Engineer: How does a nanobody grip a surface where aromatic rings and prolines, which suit burial, lie among charges and backbone groups that need polar partners? That is the problem at this site on the molybdate transport system regulatory protein.

The target: MSKQKVQSLPTPGRKPPAMAPTKRLPESASSPASVSIEIHWPNGGTFGPEELVLIDTIRKEQSIIGASRALGLSYRKCWLIADMLNRCFESPVIATFPGRRTAGAEITPFGERLVALYRSIGRHAAASSKKSLDELTSSLDWEFDPKARAAAAARDLA

The starting nanobody: EVQLVESGGGLVQPGGSLRLSCAASGFGFFDYTLSWVRQAPGKGLEWVAVISLSSRLSDYVDSVKGRFTISRDNAKKSLYLQMNSLRAEDTAVYYCARIVFTSDGGGFKIDVRGQGTLVTVSS

This is the structural model for those sequences.
């Protein structure tokens, strides 16, 4: 039960930048509705878009702190997701590398297989749902602007 | 059964060299960061070297940097430590170790290690 090394951790990354406002109707002639999934395992673990994005970002940044900066998330949140993933399965998803200056991280071969299977499941779910998604898409209000809510609400309250 | 078996230790004069080996079995070797740790007489465990999954990154404690080289052979499920320019203060039992992400929120721990191999550096 010995503890051999404590990972040195840099300060968490910056907050995400403010979103630019959008007033125009979206143009998505070649972008159909998309489906994302969240899987709840029988042991109580989960896997969904948040976990996938973290894995993809760690693969690119090769560290948990680099991934947190790129995502605009706290290091602690990213660490808790990575810890949950590594406890959820018999094999780890993310392997850490204890460096003196920064902690490094790699996605394990099992983690890459997990992502591949997750993406395959998502593709099947989207394909099997095409008719339902087309029906709902025909009901969209194309004047919707997800970033304009505050202006309308402020006028009503004044 | 998860096993790590170290070998290659022995008695060597200062300035000499040894190569330690660690044979691993019973787990997905490729999925783990691996390390060498050592315990000198009367002291606690000291981290010596660590190597990443693909061998692209390695790091060492300052006292051995430039003298020791960690490597792994994933096909043979083996970890190695080449020790050159040995000094009396390198005398220790050396352990091959599997590193895991600690649940206590701040670091790493060893969840499996072998029985160790003794390196004695004495004139």
């Amino acid at each position: 039960m010995s503890k051999q090394k404590v990972q040195s951790l840099p300060t968490p990354g910056r907050k995400p930048p403010a979103m630019a406002p959008t007033k125009r109707l979206p143009e998505s002639a070649s972008s159909p509705a998309s489906v994302s999934i969240e899987i709840h395992w029988p042991n109580g673990g989960t896997f969904g878009p948040e976990e996938l994005v973290l894995i993809d970002t760690i693969r690119k940044e090769q560290s948990i702190i680099g991934a947190s900066r790129a995502l605009g998330l706290s290091y602690r949140k990213c660490w808790l997701i990575a810890d949950m993933l590594n406890r959820c399965f018999e094999s780890p998803v993310i392997a850490t590398f204890p460096g003196r200056r920064t902690a490094g991280a790699e996605i394990t071969p099992f983690g890459e297989r997990l992502v591949a299977l997750y993406r395959s499941i998502g593709r099947h779910a989207a394909a099997s749902s095409k008719k339902s998604l087309d029906e709902l898409t025909s009901s969209l209000d194309w004047e919707f602007d997800p970033k304009a809510r505050a202006a309308a609400a402020a006028r009503d309250l004044a | 059964e998860v096993q790590l078996v170290e070998s290659g230790g022995g008695l060597v004069q200062p300035g000499g060299s040894l190569r330690l080996s660690c044979a691993a079995s019973g787990f997905g070797f490729f999925d783990y960061t691996l390390s060498w740790v050592r315990q000198a007489p009367g002291k606690g465990l000291e981290w010596v070297a660590v190597i990443s999954l693909s061998s692209r990154l390695s790091d060492y404690v300052d006292s051995v940097k430039g003298r020791f080289t960690i490597s792994r052979d994933n096909a043979k499920k083996s970890l190695y430590l080449q020790m050159n320019s040995l000094r009396a203060e390198d005398t220790a039992v050396y352990y091959c170790a599997r590193i895991v992400f600690t649940s206590d929120g701040g670091g790493f721990k060893i969840d499996v290690r072998g029985q160790g191999t003794l390196v004695t550096v004495s004139s």

Analyst: Every structure and binding verdict here is computed, not measured. Numbering runs sequentially along each chain, without an antibody scheme. Each mutant is compared with the parent sequence, the best design so far.

Engineer: In the binder's CDR1, Asp31 rests on target Pro92 and Thr108 and hydrogen-bonds to the Phe110 backbone. Does D31Y hurt or help binding?

Analyst: It is predicted to hurt, so the parent sequence stays. No reliable pose emerges, but a bulky ring may fit poorly where a short carboxylate meets backbone.

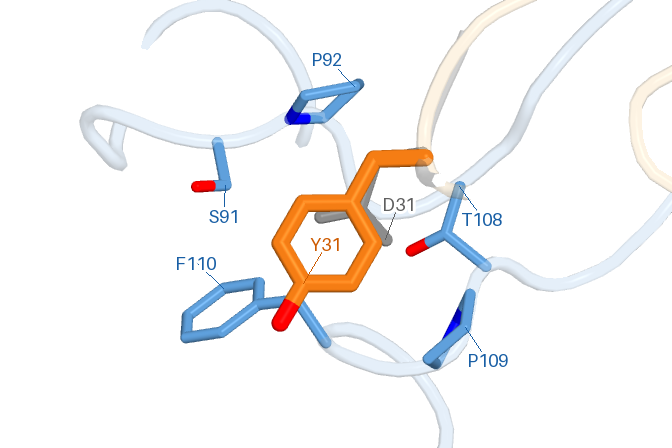
D31Y beside target Pro92, Thr108 and Phe110, with the old side chain gray, the new one orange and target residues blue. Dashes in these pictures mark polar contacts in a single prediction; the text follows the consensus of the predictions, so the two can differ.

Engineer: Binder Tyr32 lies against target Pro92, while Ser58 in CDR2 grazes target Phe97. Do Y32F and S58Y strengthen binding?

Analyst: No, predicted binding stays about the same, and neither is kept. Both contacts persist, and binder Asp31 adds a hydrogen bond to target Thr108. The Tyr32 hydroxyl seems dispensable in this binder.

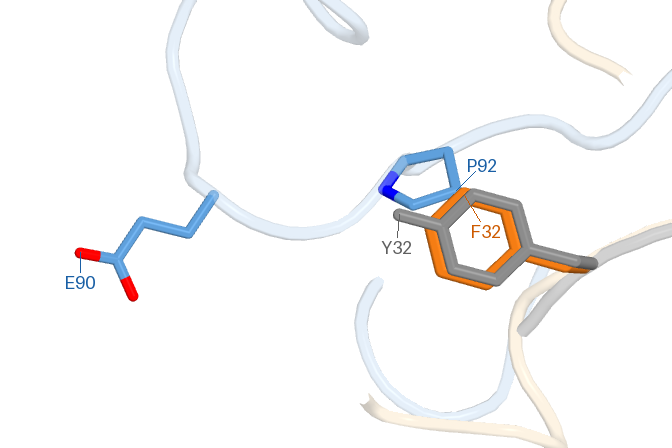
Y32F with target Glu90 and Pro92.

Engineer: Binder Leu53 touches target Ala95, Glu106 and Thr108, and its backbone hydrogen-bonds to Glu106. Gly106 in CDR3 has no steady partner. With L53K and G106L, is it gain, loss or no real change?

Analyst: A predicted loss, so both are dropped. The pose is uncertain. Lysine may put charge where nonpolar packing is preferred, or leucine may restrict CDR3.

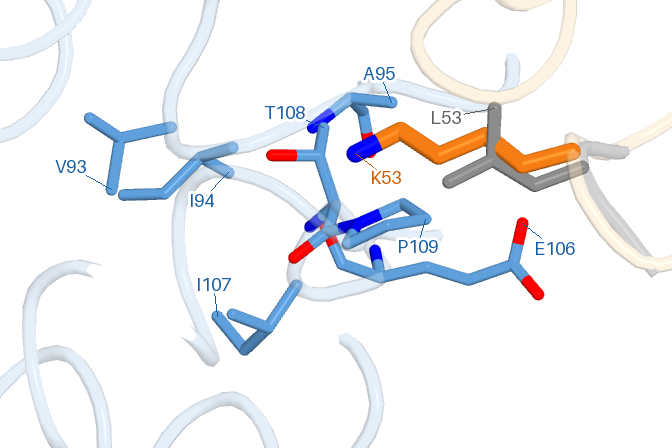
L53K laid onto the earlier design's pose, near target Ala95, Glu106 and Thr108.

Engineer: Phe101 in CDR3 sits among target Ile64, Trp79, Ala82 and Thr96, and binder Ser58 skims target Phe97. Do S58D and F101L hurt or help?

Analyst: Neither, by prediction, and the parent sequence stands. Leucine reaches the same partners, aspartate stays peripheral, and binder Thr33 now meets target Phe97. Binder position 101 apparently needs no aromatic ring.

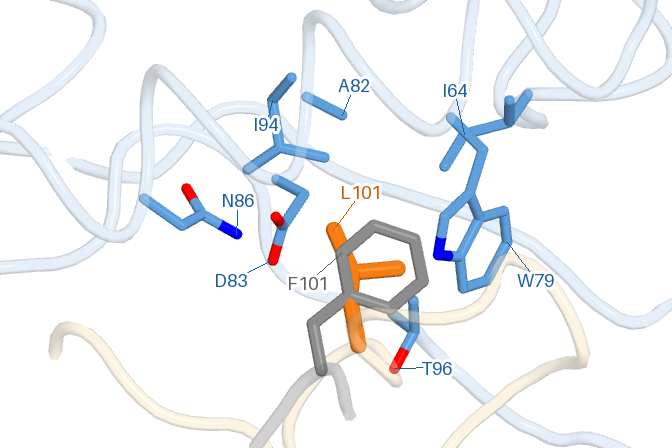
F101L among target Ile64, Trp79, Ala82 and Thr96.

Engineer: Take binder Phe101 again, with those largely nonpolar contacts. Does F101Q alone strengthen binding?

Analyst: Yes, predicted binding strengthens, and F101Q enters the parent sequence. Glutamine still leans on target Trp79 and hydrogen-bonds to Thr96. A slimmer, flexible chain with a polar tip probably suits this partly polar patch.

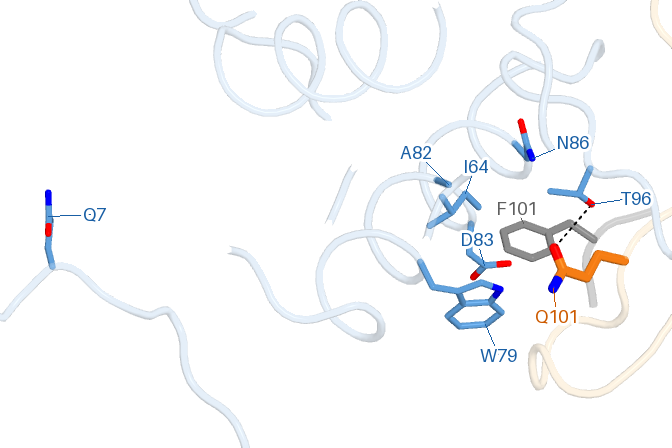
F101Q with target Trp79, Asp83, Asn86 and Thr96.

Engineer: Binder Asp31 holds the target's Phe110 backbone, and Val50 in CDR2 contacts target Phe97 and Pro98. Say D31A and V50Y go in: gain, loss or no real change?

Analyst: A large predicted loss, and neither stays. Without a trustworthy pose, I can only infer that alanine gives up the hydrogen bond, tyrosine crowds the target, or both.

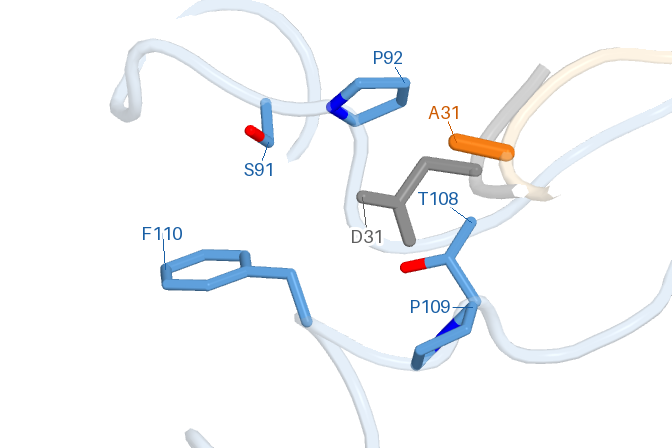
D31A near target Pro92, Thr108 and Phe110.

Engineer: Leu57 in CDR2 lies on target Phe97, and Gly105 in CDR3 just brushes target Trp79. Do L57M and G105P hurt or help?

Analyst: They help greatly in the prediction, and both are carried forward. Methionine keeps the Phe97 contact, while proline settles against target Tyr75, Arg76 and Trp79. Binder Gln101 gains contact with target Asp83 and hydrogen bonds to Asn86 and the Trp79 backbone. Proline may brace CDR3 against this helix, though neither swap is isolated.

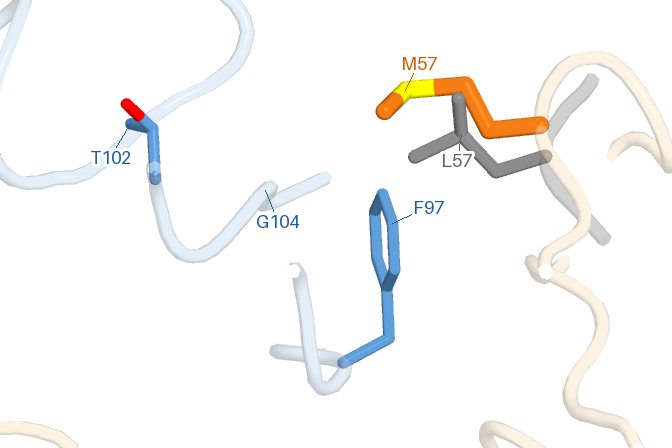
L57M with target Phe97, Thr102 and Gly104.

Engineer: Ile99 in CDR3 touches target Pro98, and binder Gln101 has those hydrogen bonds to the helix. Do I99F and Q101L strengthen binding?

Analyst: No, modelled binding gets far weaker, so both are discarded. Phenylalanine still meets target Pro98, and leucine touches Trp79, Ala82 and Thr96 without glutamine's hydrogen bonds. Binder Asp62 loses its salt bridge to target Arg100, and binder Ser103 its hydrogen bond to target Asp83. The new shapes may shift how the nanobody sits.

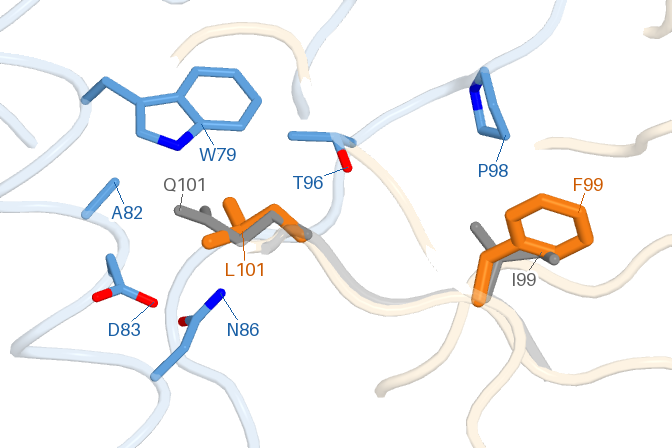
Q101L and I99F with target Trp79, Ala82, Thr96 and Pro98.

Engineer: Binder Asp31 bonds to target Phe110, and binder Pro105 covers target Tyr75, Arg76 and Trp79. Gain, loss or no real change for D31Y with P105W?

Analyst: A large computed loss, leaving the parent sequence unchanged. Tyrosine spreads over target Ser91, Pro92, Pro109 and Phe110 but lacks the hydrogen bond. Tryptophan misses target Arg76, and binder Gln101 lets go of the target's Trp79 backbone. Added bulk seems a poor trade for those interactions.

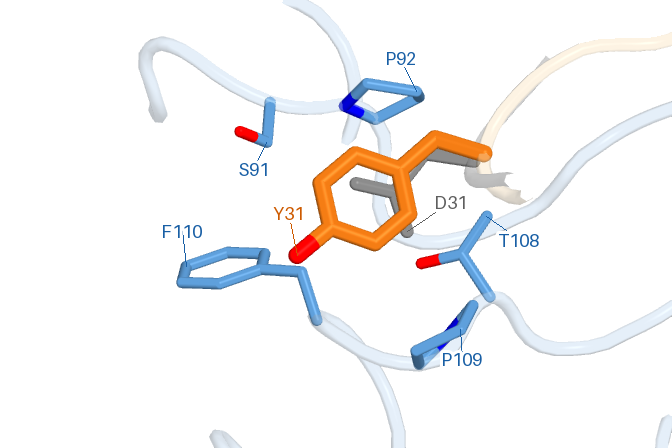
D31Y against target Ser91, Pro92, Pro109 and Phe110.

Engineer: Phe30 in CDR1 touches target Pro109, and binder Leu53 contacts target Ala95, Glu106 and Thr108. Do F30E and L53V hurt or help?

Analyst: They are predicted to help, and both join the parent sequence. Glutamate stays on target Pro109, while valine gives up only Thr108. Binder Asp31 leaves target Pro92 to nestle against Ser91 and Phe110, adding a hydrogen bond to Ser91. That reseating may outweigh contacts lost elsewhere, but the credit belongs to the pair.

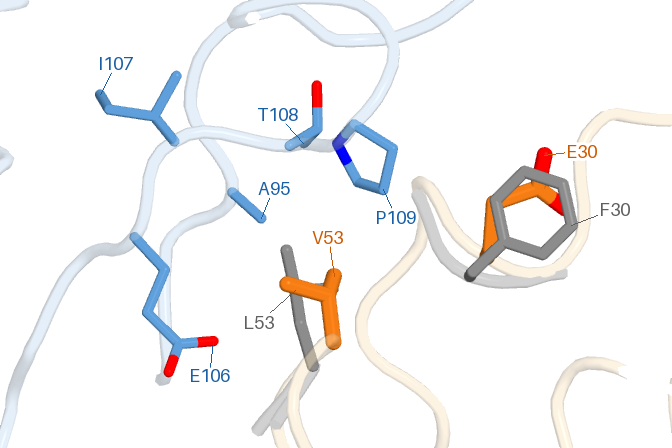
L53V and F30E with target Ala95, Glu106, Thr108 and Pro109.

Engineer: Binder Asp31 now hydrogen-bonds to target Ser91 and Phe110. Ser52 in CDR2 touches target Phe97 and bonds to Glu106. Do D31V and S52Y strengthen binding?

Analyst: No, it is expected to weaken sharply, and neither is retained. The mutant cannot be placed with confidence. Both swaps replace small hydrogen-bonding residues, so lost bonds and crowding are plausible causes.

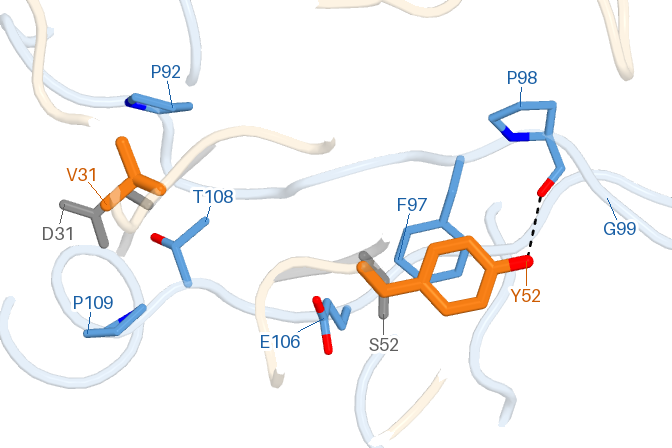
D31V and S52Y near target Pro92, Phe97, Glu106 and Thr108.

Engineer: Binder Gln101 bonds to target Trp79 and Asn86, while binder Gly106 lightly contacts target Tyr75 and Trp79. With Q101F and G106F, gain, loss or no real change?

Analyst: A predicted loss, so the parent sequence holds. Binder Phe101 reaches target Ile64 but forfeits the hydrogen bonds, and binder Phe106 finds target Ala103. Some CDR1 and CDR2 contacts also vanish. This fits the earlier preference for glutamine over phenylalanine, though G106F may contribute.

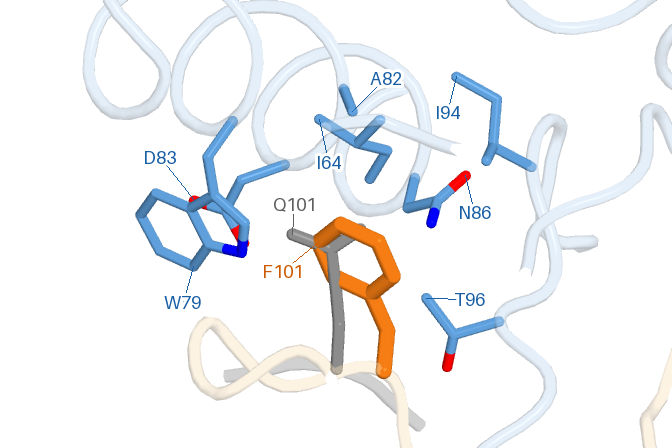
Q101F among target Ile64, Trp79, Asp83 and Asn86.

Engineer: Asp59 in CDR2 rests on target Phe97 and Gly99 and hydrogen-bonds to the Arg100 and Arg101 backbone. Does D59E hurt or help?

Analyst: Neither, as modelled, so aspartate stays. Glutamate keeps all but the bond to target Arg101, and binder Lys65 no longer sits near that arginine's like charge. The two effects may offset each other.

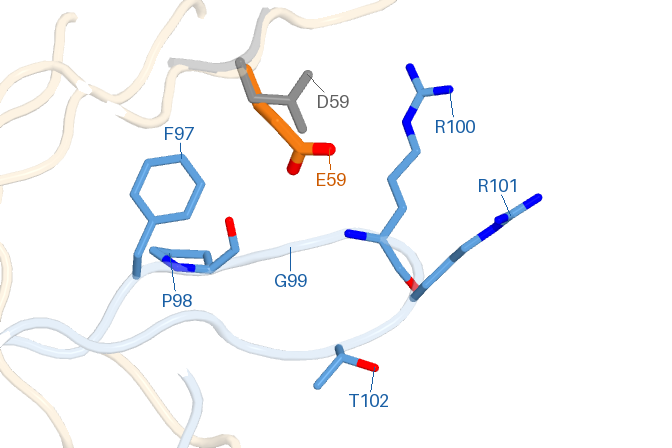
D59E beside target Phe97, Gly99, Arg100 and Arg101.

Engineer: Binder Gln101 has its bonds to target Trp79 and Asn86, and binder Thr102 bonds to Trp79 through its own backbone. Do Q101M and T102S strengthen binding?

Analyst: No, predicted binding is about level, and neither is adopted. Serine preserves the backbone bond. Methionine loses glutamine's hydrogen bonds but adds target Ile64, while the binder's Gly106 backbone bonds to target Tyr75. A flexible, unbranched shape may therefore matter as much as the amide.

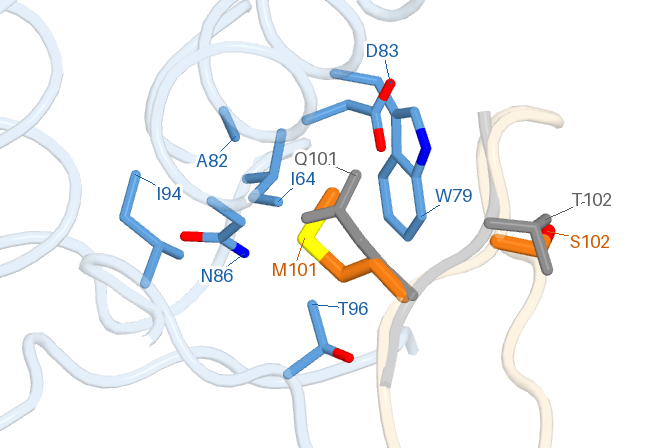
Q101M and T102S with target Ile64, Trp79, Asp83 and Thr96.

Engineer: Thr33 in CDR1 hydrogen-bonds to the target's Thr96 backbone, and binder Met57 touches target Phe97, Gly104 and Glu106. Gain, loss or no real change for T33V with M57R?

Analyst: No real change is predicted, and both are set aside. Valine makes only glancing contacts. Arginine keeps target Phe97 and Gly104 and bonds to the Gln62 backbone, perhaps compensating for threonine's lost bond.

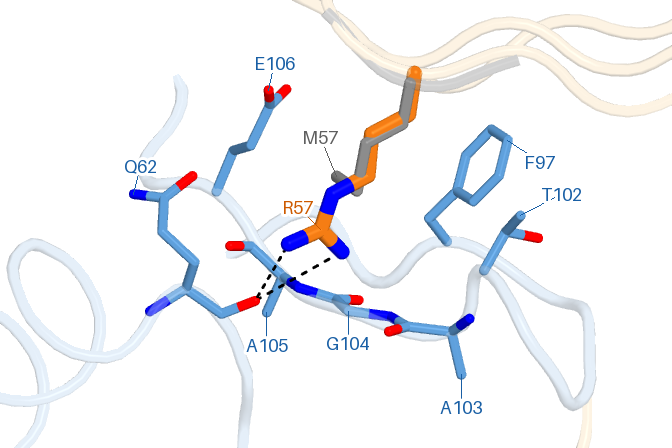
M57R with target Gln62, Phe97, Gly104 and Glu106.

Engineer: Which design ranks best overall?

Analyst: The one carrying F30E, L53V, L57M, F101Q and G105P. It is predicted to bind far better than the start, with a confidently modelled interface.

Its sequence: EVQLVESGGGLVQPGGSLRLSCAASGFGFEDYTLSWVRQAPGKGLEWVAVISVSSRMSDYVDSVKGRFTISRDNAKKSLYLQMNSLRAEDTAVYYCARIVQTSDPGGFKIDVRGQGTLVTVSS

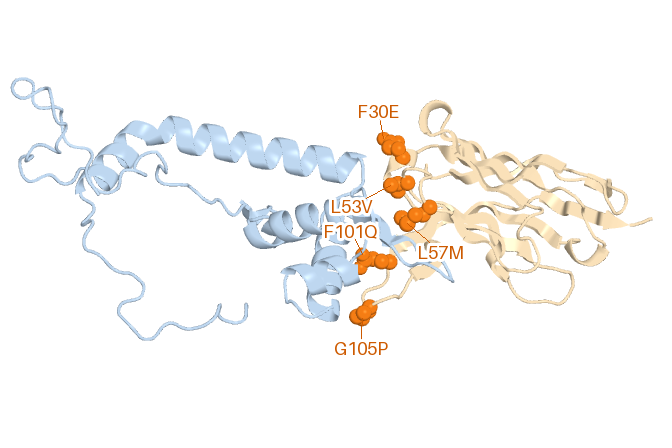
The whole final complex, target pale blue and binder pale orange, with side chains that differ from the start as orange spheres.

Engineer: What does this target want from a binder?

Analyst: The predictions favor small polar anchors. Binder Asp31 meets target Ser91 and the Phe110 backbone, and every mutant replacing it ranks lower. Binder Ser52, Ser54 and Arg56 engage target Glu106. An acid of either length at binder position 59, with framework Asp62, faces the target's Arg100 loop.

Along the target's Trp79 helix, they favor unbranched glutamine or methionine at binder position 101 and proline at 105. Binder Val50 and Met57 cover target Phe97, while binder Val53 and Glu30 meet target Ala95 and Pro109 respectively. Apart from glutamine, those choices rest on paired swaps, so their individual value is uncertain.

They argue against large rings at binder position 31 and, less certainly, at 50, 52, 99 and 105, as well as lysine at 53 and bulk at 106. Close fit with hydrogen bonds intact appears to count for more here than added size.